Researcher: The target is a PIN domain-containing protein from Methanobacteriaceae: MIFIDASFIIALVLEKDEFHEKAVKLLSNIMTEDKIITMPMVVETINLIGSCNGGKVGVKIYEYIKDNYTIINYDKLLDESIIHFLKYDGTLSLADSTAVNVMKNQGISEIYSFDSDFDKVDGIIRVH

The starting binder is a nanobody, numbered straight along its chain: QVQLVESGGGLVQAGGSLRLSCTASGRTDDTELVAWFRQAPGKEREFLATVHWESGRTYYMDSVKGRFTISRDKGKNTVYLQMDSLKPEDTAVYYCTAYNILFLGKFYWGQGTQVTVSS

Here is the predicted structure of the unmutated complex.
């Protein structure tokens, strides 16, 4: 099991993204893995893709994530995640804090992300 | 449903060259990349190179960079792998696959084409 950050999906989708080549080269690492993402991070991802490439692309990406990722969403998710948001003094967004919460609860050690803010989190390894 | 047929394999002496072809049919709107993989006996399938179908932009693993060239011909609906300076270590079954970059971890494999490089 691995966690996939919004920045990784965005790098894959946008050919002109500065991290596109790195993301494509990492596909072989993740092609057989169970891929985990939280619902708040899905919302963030689709908002950014939609603003860059339009609503049709955004909907297409949403459908692919829904079909191929395990999306974590439950009533207490944000209540649990706010603790991590406070611990890092808001330098991780609340959406990013949901990733930290789920990774710790499920024993997931690797996050695929181009956001270096995850490097400060104990017990996780950022793959980039 | 995408269907891919690999061809162009054969027996070649070390230092020689081969050109592999991958002809696609039934492409979907979602196919953005075509990649070459290989699998040697007793080893896992190895990613080699990929080409972005629309832009023609290419990406190579370090193991083949400078020796292998991936290209595409939109008119023939075909992707090529030009393999130069072949080594016995390049002996494998070579596979092509087309994929949506967002559809991670699900690849459809054909029978491949055998490449054998002798000393």
């Amino acid at each position: 099991m691995i966690f996939i950050d919004a920045s990784f999906i965005i790098a894959l989708v946008l050919e002109k993204d500065e991290f596109h080549e790195k993301a494509v080269k990492l596909l072989s690492n993740i092609m057989t893995e169970d891929k985990i993402i939280t619902m708040p991070m899905v919302v963030e991802t689709i908002n950014l893709i939609g603003s860059c490439n339009g609503g049709k692309v955004g909907v297409k990406i949403y459908e692919y994530i829904k079909d191929n990722y395990t999306i974590i969403n439950y009533d207490k998710l944000l209540d649990e995640s706010i603790i991590h948001f406070l611990k890092y003094d808001g330098t991780l967004s609340l959406a990013d804090s949901t990733a930290v919460n789920v990774m710790k609860n499920q024993g997931i050690s690797e996050i695929y992300s181009f956001d270096s803010d995850f490097d400060k989190v104990d017990g996780i390894i950022r793959v980039h | 449903q995408v269907q891919l047929v690999e061809s162009g394999g054969g027996l070649v002496q070390a230092g020689g060259s081969l050109r592999l072809s991958c002809t696609a049919s039934g492409r979907t709107d979602d196919t953005e990349l075509v990649a070459w993989f290989r699998q040697a006996p007793g080893k896992e399938r190895e990613f080699l190179a990929t080409v972005h179908w629309e832009s023609g932009r290419t990406y190579y693993m370090d193991s083949v960079k400078g020796r292998f060239t991936i290209s595409r011909d939109k008119g023939k609906n075909t992707v090529y792998l030009q393999m130069d300076s072949l080594k016995p270590e390049d002996t494998a079954v070579y596979y092509c696959t087309a994929y949506n970059i967002l559809f991670l971890g699900k690849f459809y494999w054909g029978q491949g084409t055998q490449v054998t490089v002798s000393s």

How does it sit?

Modeller: The prediction finds no reliable placement for it. All structures and binding outcomes here are computed estimates, and none has been measured.

Researcher: The first step substitutes S55→Y in the binder's CDR2 loop, with Y99→M and I101→Y in CDR3. What happens to complex formation?

Modeller: It is predicted to be less favoured. Neither version settles on the target, so contacts cannot explain why. The start remains the working design.

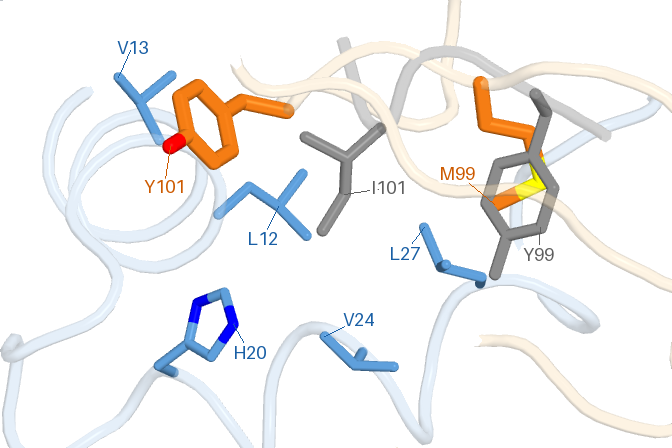
Binder I101→Y and Y99→M near target L12, V13 and L27, with old side chains gray, new ones orange and target residues blue. Dashes in these pictures mark polar contacts in a single prediction; the text goes by what most predictions agree on, which may be fewer bonds.

Researcher: Would H52→Y in CDR2, with L104→I and G105→N in CDR3, bind any differently?

Modeller: Yes, more strongly in the prediction, and a defined pose appears. Y52 lies against target E15 and H20 and hydrogen-bonds to H20, a good use of a ring with a polar tip. I104 has no consistent contact, and N105 only grazes target N68. Y52 is a plausible contributor, though it is not isolated. All three carry forward.

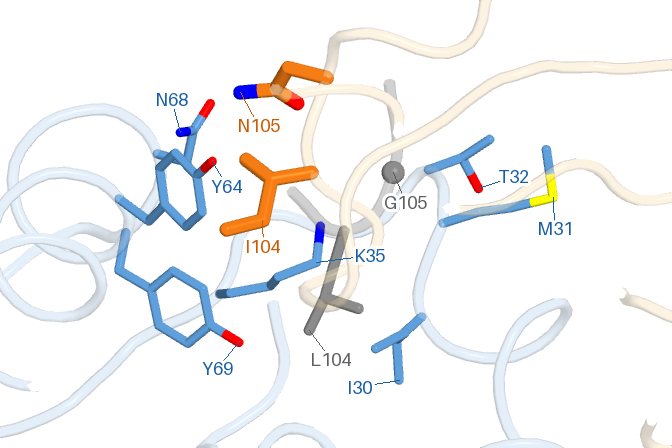
Binder L104→I and G105→N near target K35, Y64 and N68.

Researcher: Could D29→W in CDR1, with N105→D, weaken the interaction?

Modeller: Yes, it likely does. D29 brushes target K60 and N105 brushes target N68, but the variant has no dependable pose. Removing a negative charge near a lysine could matter, as could losing the asparagine's hydrogen-bond donor. Neither substitution is kept.

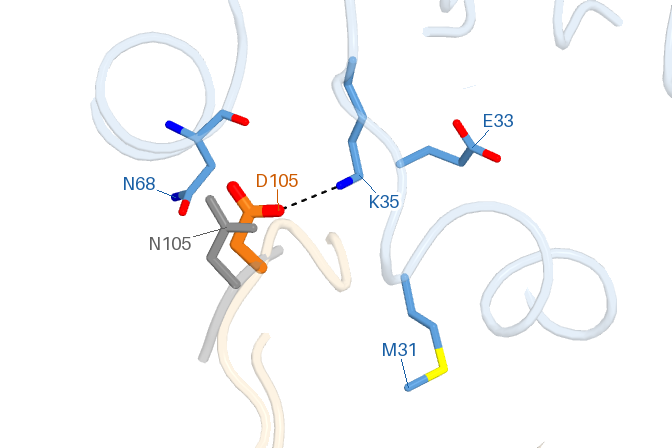
Binder N105→D near target K35 and N68.

Researcher: For tighter binding, is Y59→F in CDR2 with F103→R in CDR3 worth synthesizing?

Modeller: Likely yes, as predicted binding improves. F59 gives up the tyrosine's hydrogen bond to target H20 but still rests on H20, E21 and V24, suggesting the ring matters more than the hydroxyl. Binder R57 gains a hydrogen bond to the target's E15 backbone. Position 103 has no regular contact either way. Both join the working design.

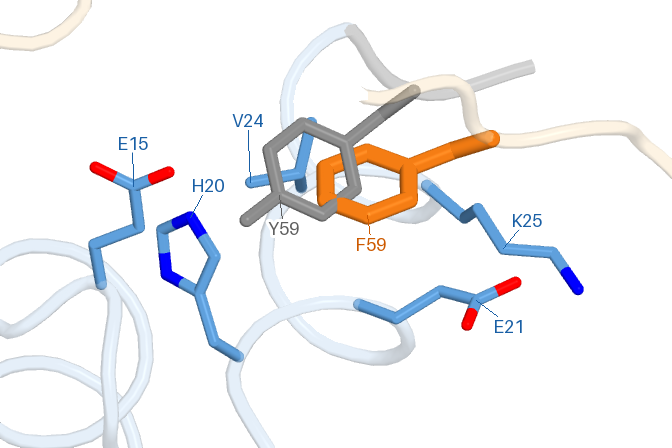
Binder Y59→F beside target H20, E21 and V24.

Researcher: What is expected of complex formation with Y99→R and L102→Q, both in CDR3?

Modeller: It is predicted to be strongly disfavoured. In the working design, Y99 covers target L27, while L102 nestles against target V13, I61 and Y64. Charged or polar replacements probably suit these greasy surfaces poorly. The pose becomes uncertain, and the pair is dropped.

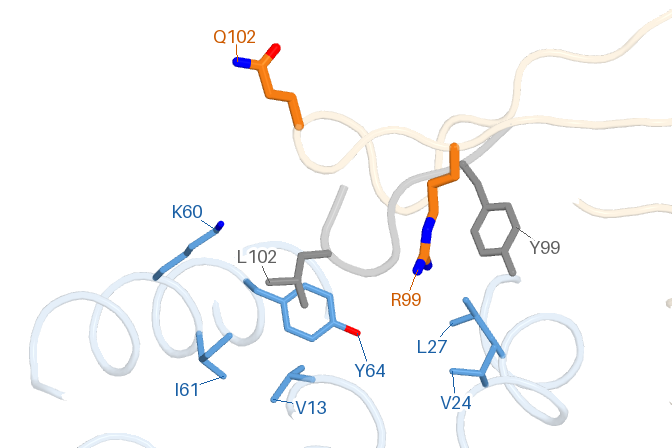
Binder L102→Q and Y99→R, overlaid on the earlier pose, near target V13, L27, I61 and Y64.

Researcher: Would F59→E with I101→V change binding?

Modeller: Yes, it is modelled as much weaker, with no reliable placement. Glutamate would put a negative charge where the ring meets target V24 and the acidic E21. Valine shortens the side chain that reaches target L12. Either could hurt, and neither stays.

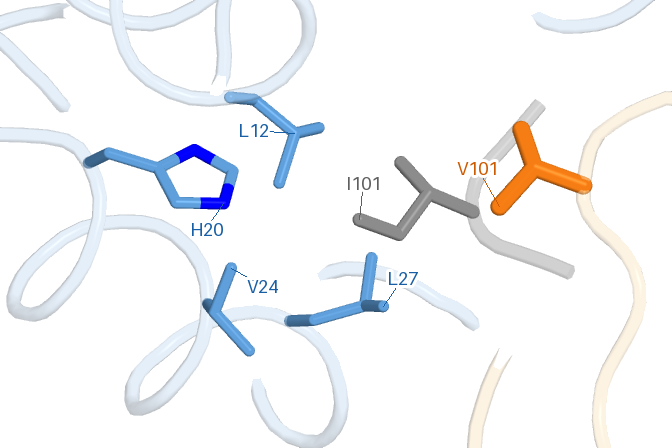
Binder I101→V, overlaid on the earlier pose, near target L12, V24 and L27.

Researcher: Could T58→A in CDR2, with L102→M, weaken things?

Modeller: Unlikely; it should strengthen the predicted interaction. Position 58 makes no lasting contact before or after. M102 keeps target V13 and Y64, trades I61 for K60, and adds a backbone hydrogen bond to target N68. A flexible, unbranched side chain may fit this surface more easily, though the alanine could also contribute. Both carry forward.

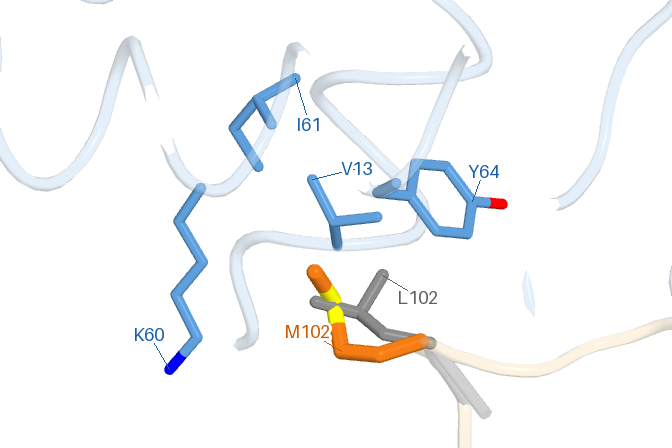
Binder L102→M among target V13, K60, I61 and Y64.

Researcher: Is R57→H in CDR2, with M102→W and N105→E, worth making?

Modeller: No, it probably binds far worse. R57 forms a salt bridge with target E15 and bonds to its backbone, whereas the shorter histidine hardly reaches it. W102 adds contact with target I61 but loses the backbone bond to N68. N105 by now hydrogen-bonds to target K35 and the N68 backbone, while E105 just skims target M31. Extra bulk apparently cannot replace these polar links, so the working design stands.

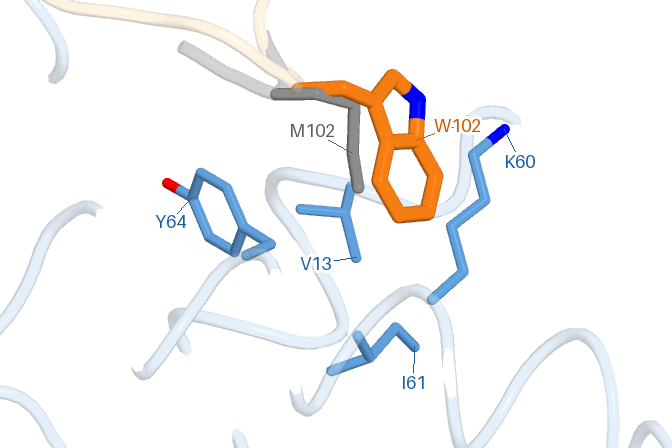
Binder M102→W among target V13, K60, I61 and Y64.

Researcher: How do Y52→F and F59→M affect complex formation?

Modeller: The prediction turns sharply against it, and the pose is unresolved. Phenylalanine lacks the hydroxyl for Y52's bond to target H20. Methionine removes the flat ring lying along target H20, E21, V24 and now K25. Both are plausible costs, and both substitutions are discarded.

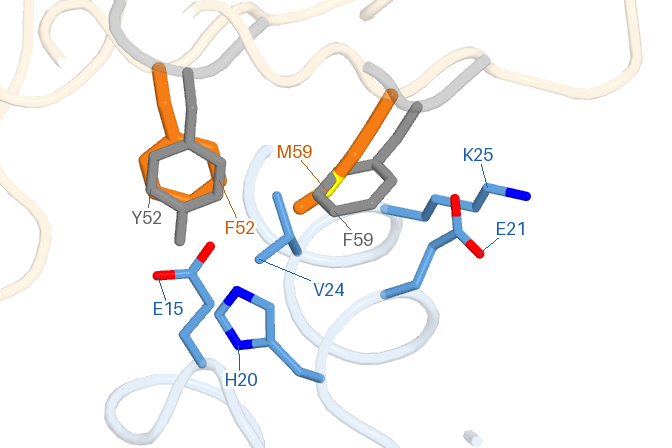
Binder F59→M and Y52→F near target E15, H20, E21, V24 and K25.

Researcher: Would Y52→F paired with N105→D bind differently from the working design?

Modeller: Yes, far more weakly by prediction, again without a settled pose. Besides the lost hydroxyl, aspartate cannot donate a hydrogen bond to the target's N68 backbone as asparagine can. Each substitution has now appeared in another weaker variant, but never alone. Neither is retained.

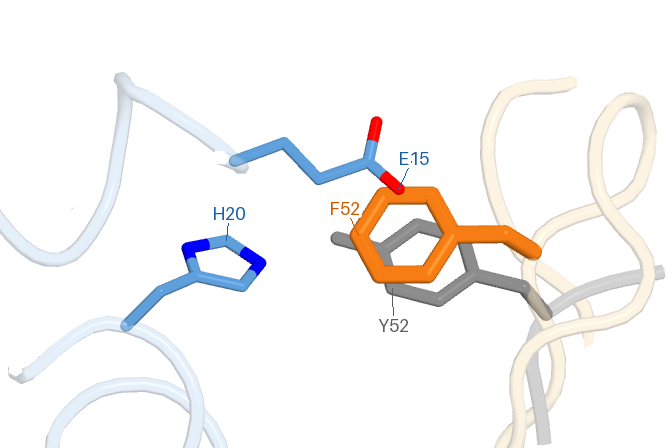
Binder Y52→F beside target E15 and H20.

Researcher: Could L33→I in CDR1, with Y99→S and I101→F, weaken the interaction?

Modeller: Yes, probably by a lot, and the placement becomes unreliable. L33 has no stable target contact. Serine is likely too small to cover target L27 as Y99 does, and phenylalanine may crowd the spot where I101 meets target L12. The set is dropped.

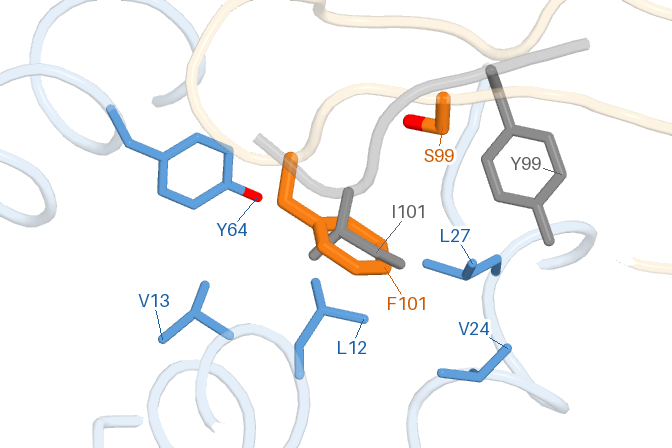
Binder I101→F and Y99→S near target L12, V24 and L27.

Researcher: Is going back with F59→Y and M102→L worth synthesizing?

Modeller: No, it probably binds worse. Y59 keeps target H20, E21 and V24 but loses K25. L102 keeps target V13 and Y64 but loses K60, and binder R57 loses its bond to the E15 backbone. The backbone bond from 102 to target N68 survives, so it does not require methionine. F59 and M102 stay.

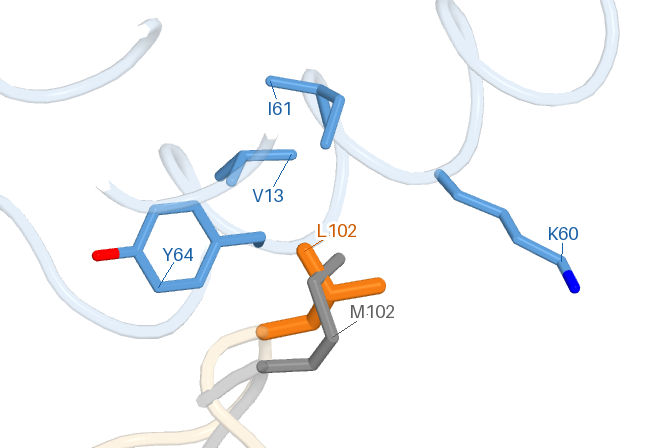
Binder M102→L among target V13, K60, I61 and Y64.

Researcher: What is the forecast for T31→V and V34→M in CDR1, with W53→L in CDR2?

Modeller: Complex formation is predicted to be more favoured. None of these positions touches the target consistently, before or after, and binder M102 even loses contact with target V13. The contacts do not explain the gain, though an effect on loop shape is conceivable. All three enter the working design.

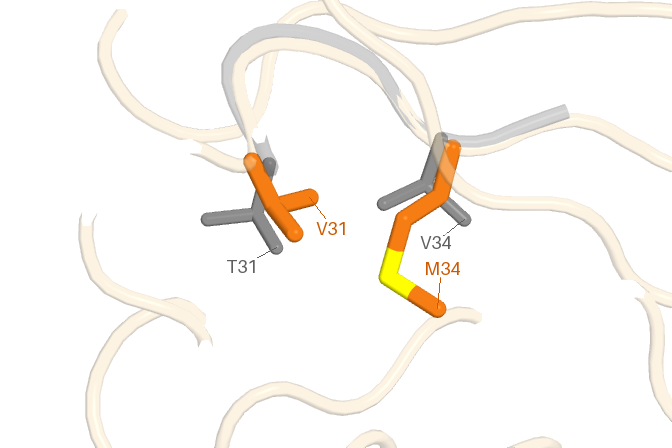
Binder T31→V and V34→M, with no target residue close enough to draw.

Researcher: Would F59→W, with Y99→W and F107→R in CDR3, make a difference?

Modeller: Yes, computed binding is much weaker, with no trustworthy pose. Tryptophans may be too bulky where F59 meets the target helix around V24 and Y99 meets target L27. Arginine puts a charge where F107 leans on the nonpolar target M31. None is kept.

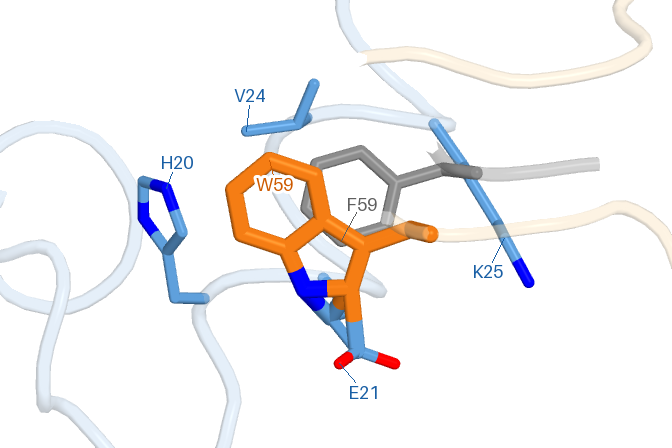
Binder F59→W beside target H20, E21, V24 and K25.

Researcher: Could F59→Y and M102→L, together with I104→P, weaken binding?

Modeller: Yes, a large loss is predicted. I104 now touches target L12, L27, K35, Y64, N68 and Y69, and its backbone bonds to N68. Proline, compact and lacking a backbone NH, keeps only its contacts with Y64 and N68. Y59 again loses target K25, while L102 gains V13 but loses its N68 bond.

Elsewhere, binder F37 and F47 lose target M31 and S28 respectively, and R57 loses its E15 backbone bond. New contacts from binder N105 to target N68 and binder F107 to target L27 do not compensate. The other two substitutions cost less without proline, on a slightly earlier design, which points to I104 as important. The working design is unchanged.

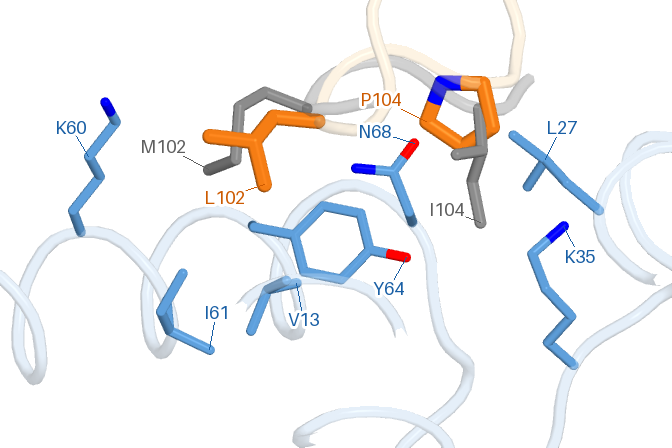
Binder I104→P and M102→L near target L27, K35, Y64 and N68.

Researcher: Is F59→Q with M102→L and N105→H worth making?

Modeller: No, it probably binds much worse, and it has no clear pose. Glutamine removes the ring over target V24, leucine replaces the methionine against target K60 and Y64, and histidine may not reproduce N105's bonds to target K35 and N68. Their effects cannot be separated, and all are dropped.

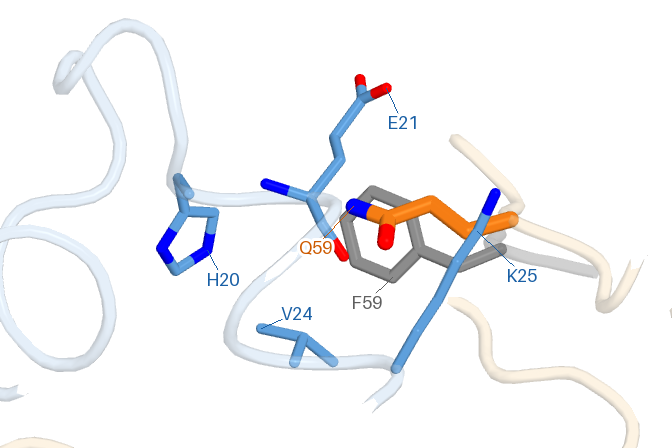
Binder F59→Q beside target H20, E21, V24 and K25.

Researcher: Which design is best overall?

Modeller: The one from step 13, predicted to bind far better than the start and with a confident interface: QVQLVESGGGLVQAGGSLRLSCTASGRTDDVELMAWFRQAPGKEREFLATVYLESGRAFYMDSVKGRFTISRDKGKNTVYLQMDSLKPEDTAVYYCTAYNIMRINKFYWGQGTQVTVSS

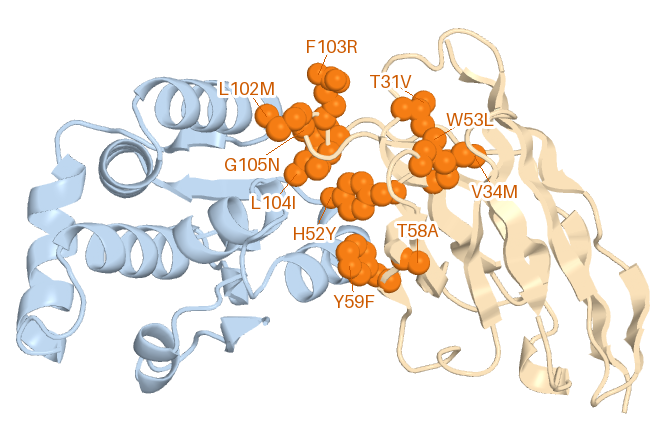
The final complex, with target pale blue, binder pale orange and side chains that differ from the start as orange spheres.

Researcher: So what does this target want from a binder?

Modeller: The predictions favour nonpolar contact with its helices, edged by hydrogen bonds. In CDR2, that means tyrosine at 52 to bond to target H20, a long positive arginine at 57 for target E15, and phenylalanine at 59 along target H20, E21, V24 and K25.

In CDR3, they favour Y99 on target L27, I101 on target L12, flexible M102 against target K60 and Y64, and branched I104 between target L12, L27, Y64 and Y69. The backbones of 102 and 104 bond to target N68, while N105's amide suits the bonds to target K35 and N68. Binder F107, with framework F37 and W109, brings aromatic rings to target M31. Framework F47, M61 and the Y60 backbone engage target K25.

They disfavour charged or polar replacements at the nonpolar contacts, tryptophan at 59, 99 or 102, acids at 105, losing the hydroxyl at 52, and proline at 104. These substitutions all came in combinations, so each individual preference remains an inference.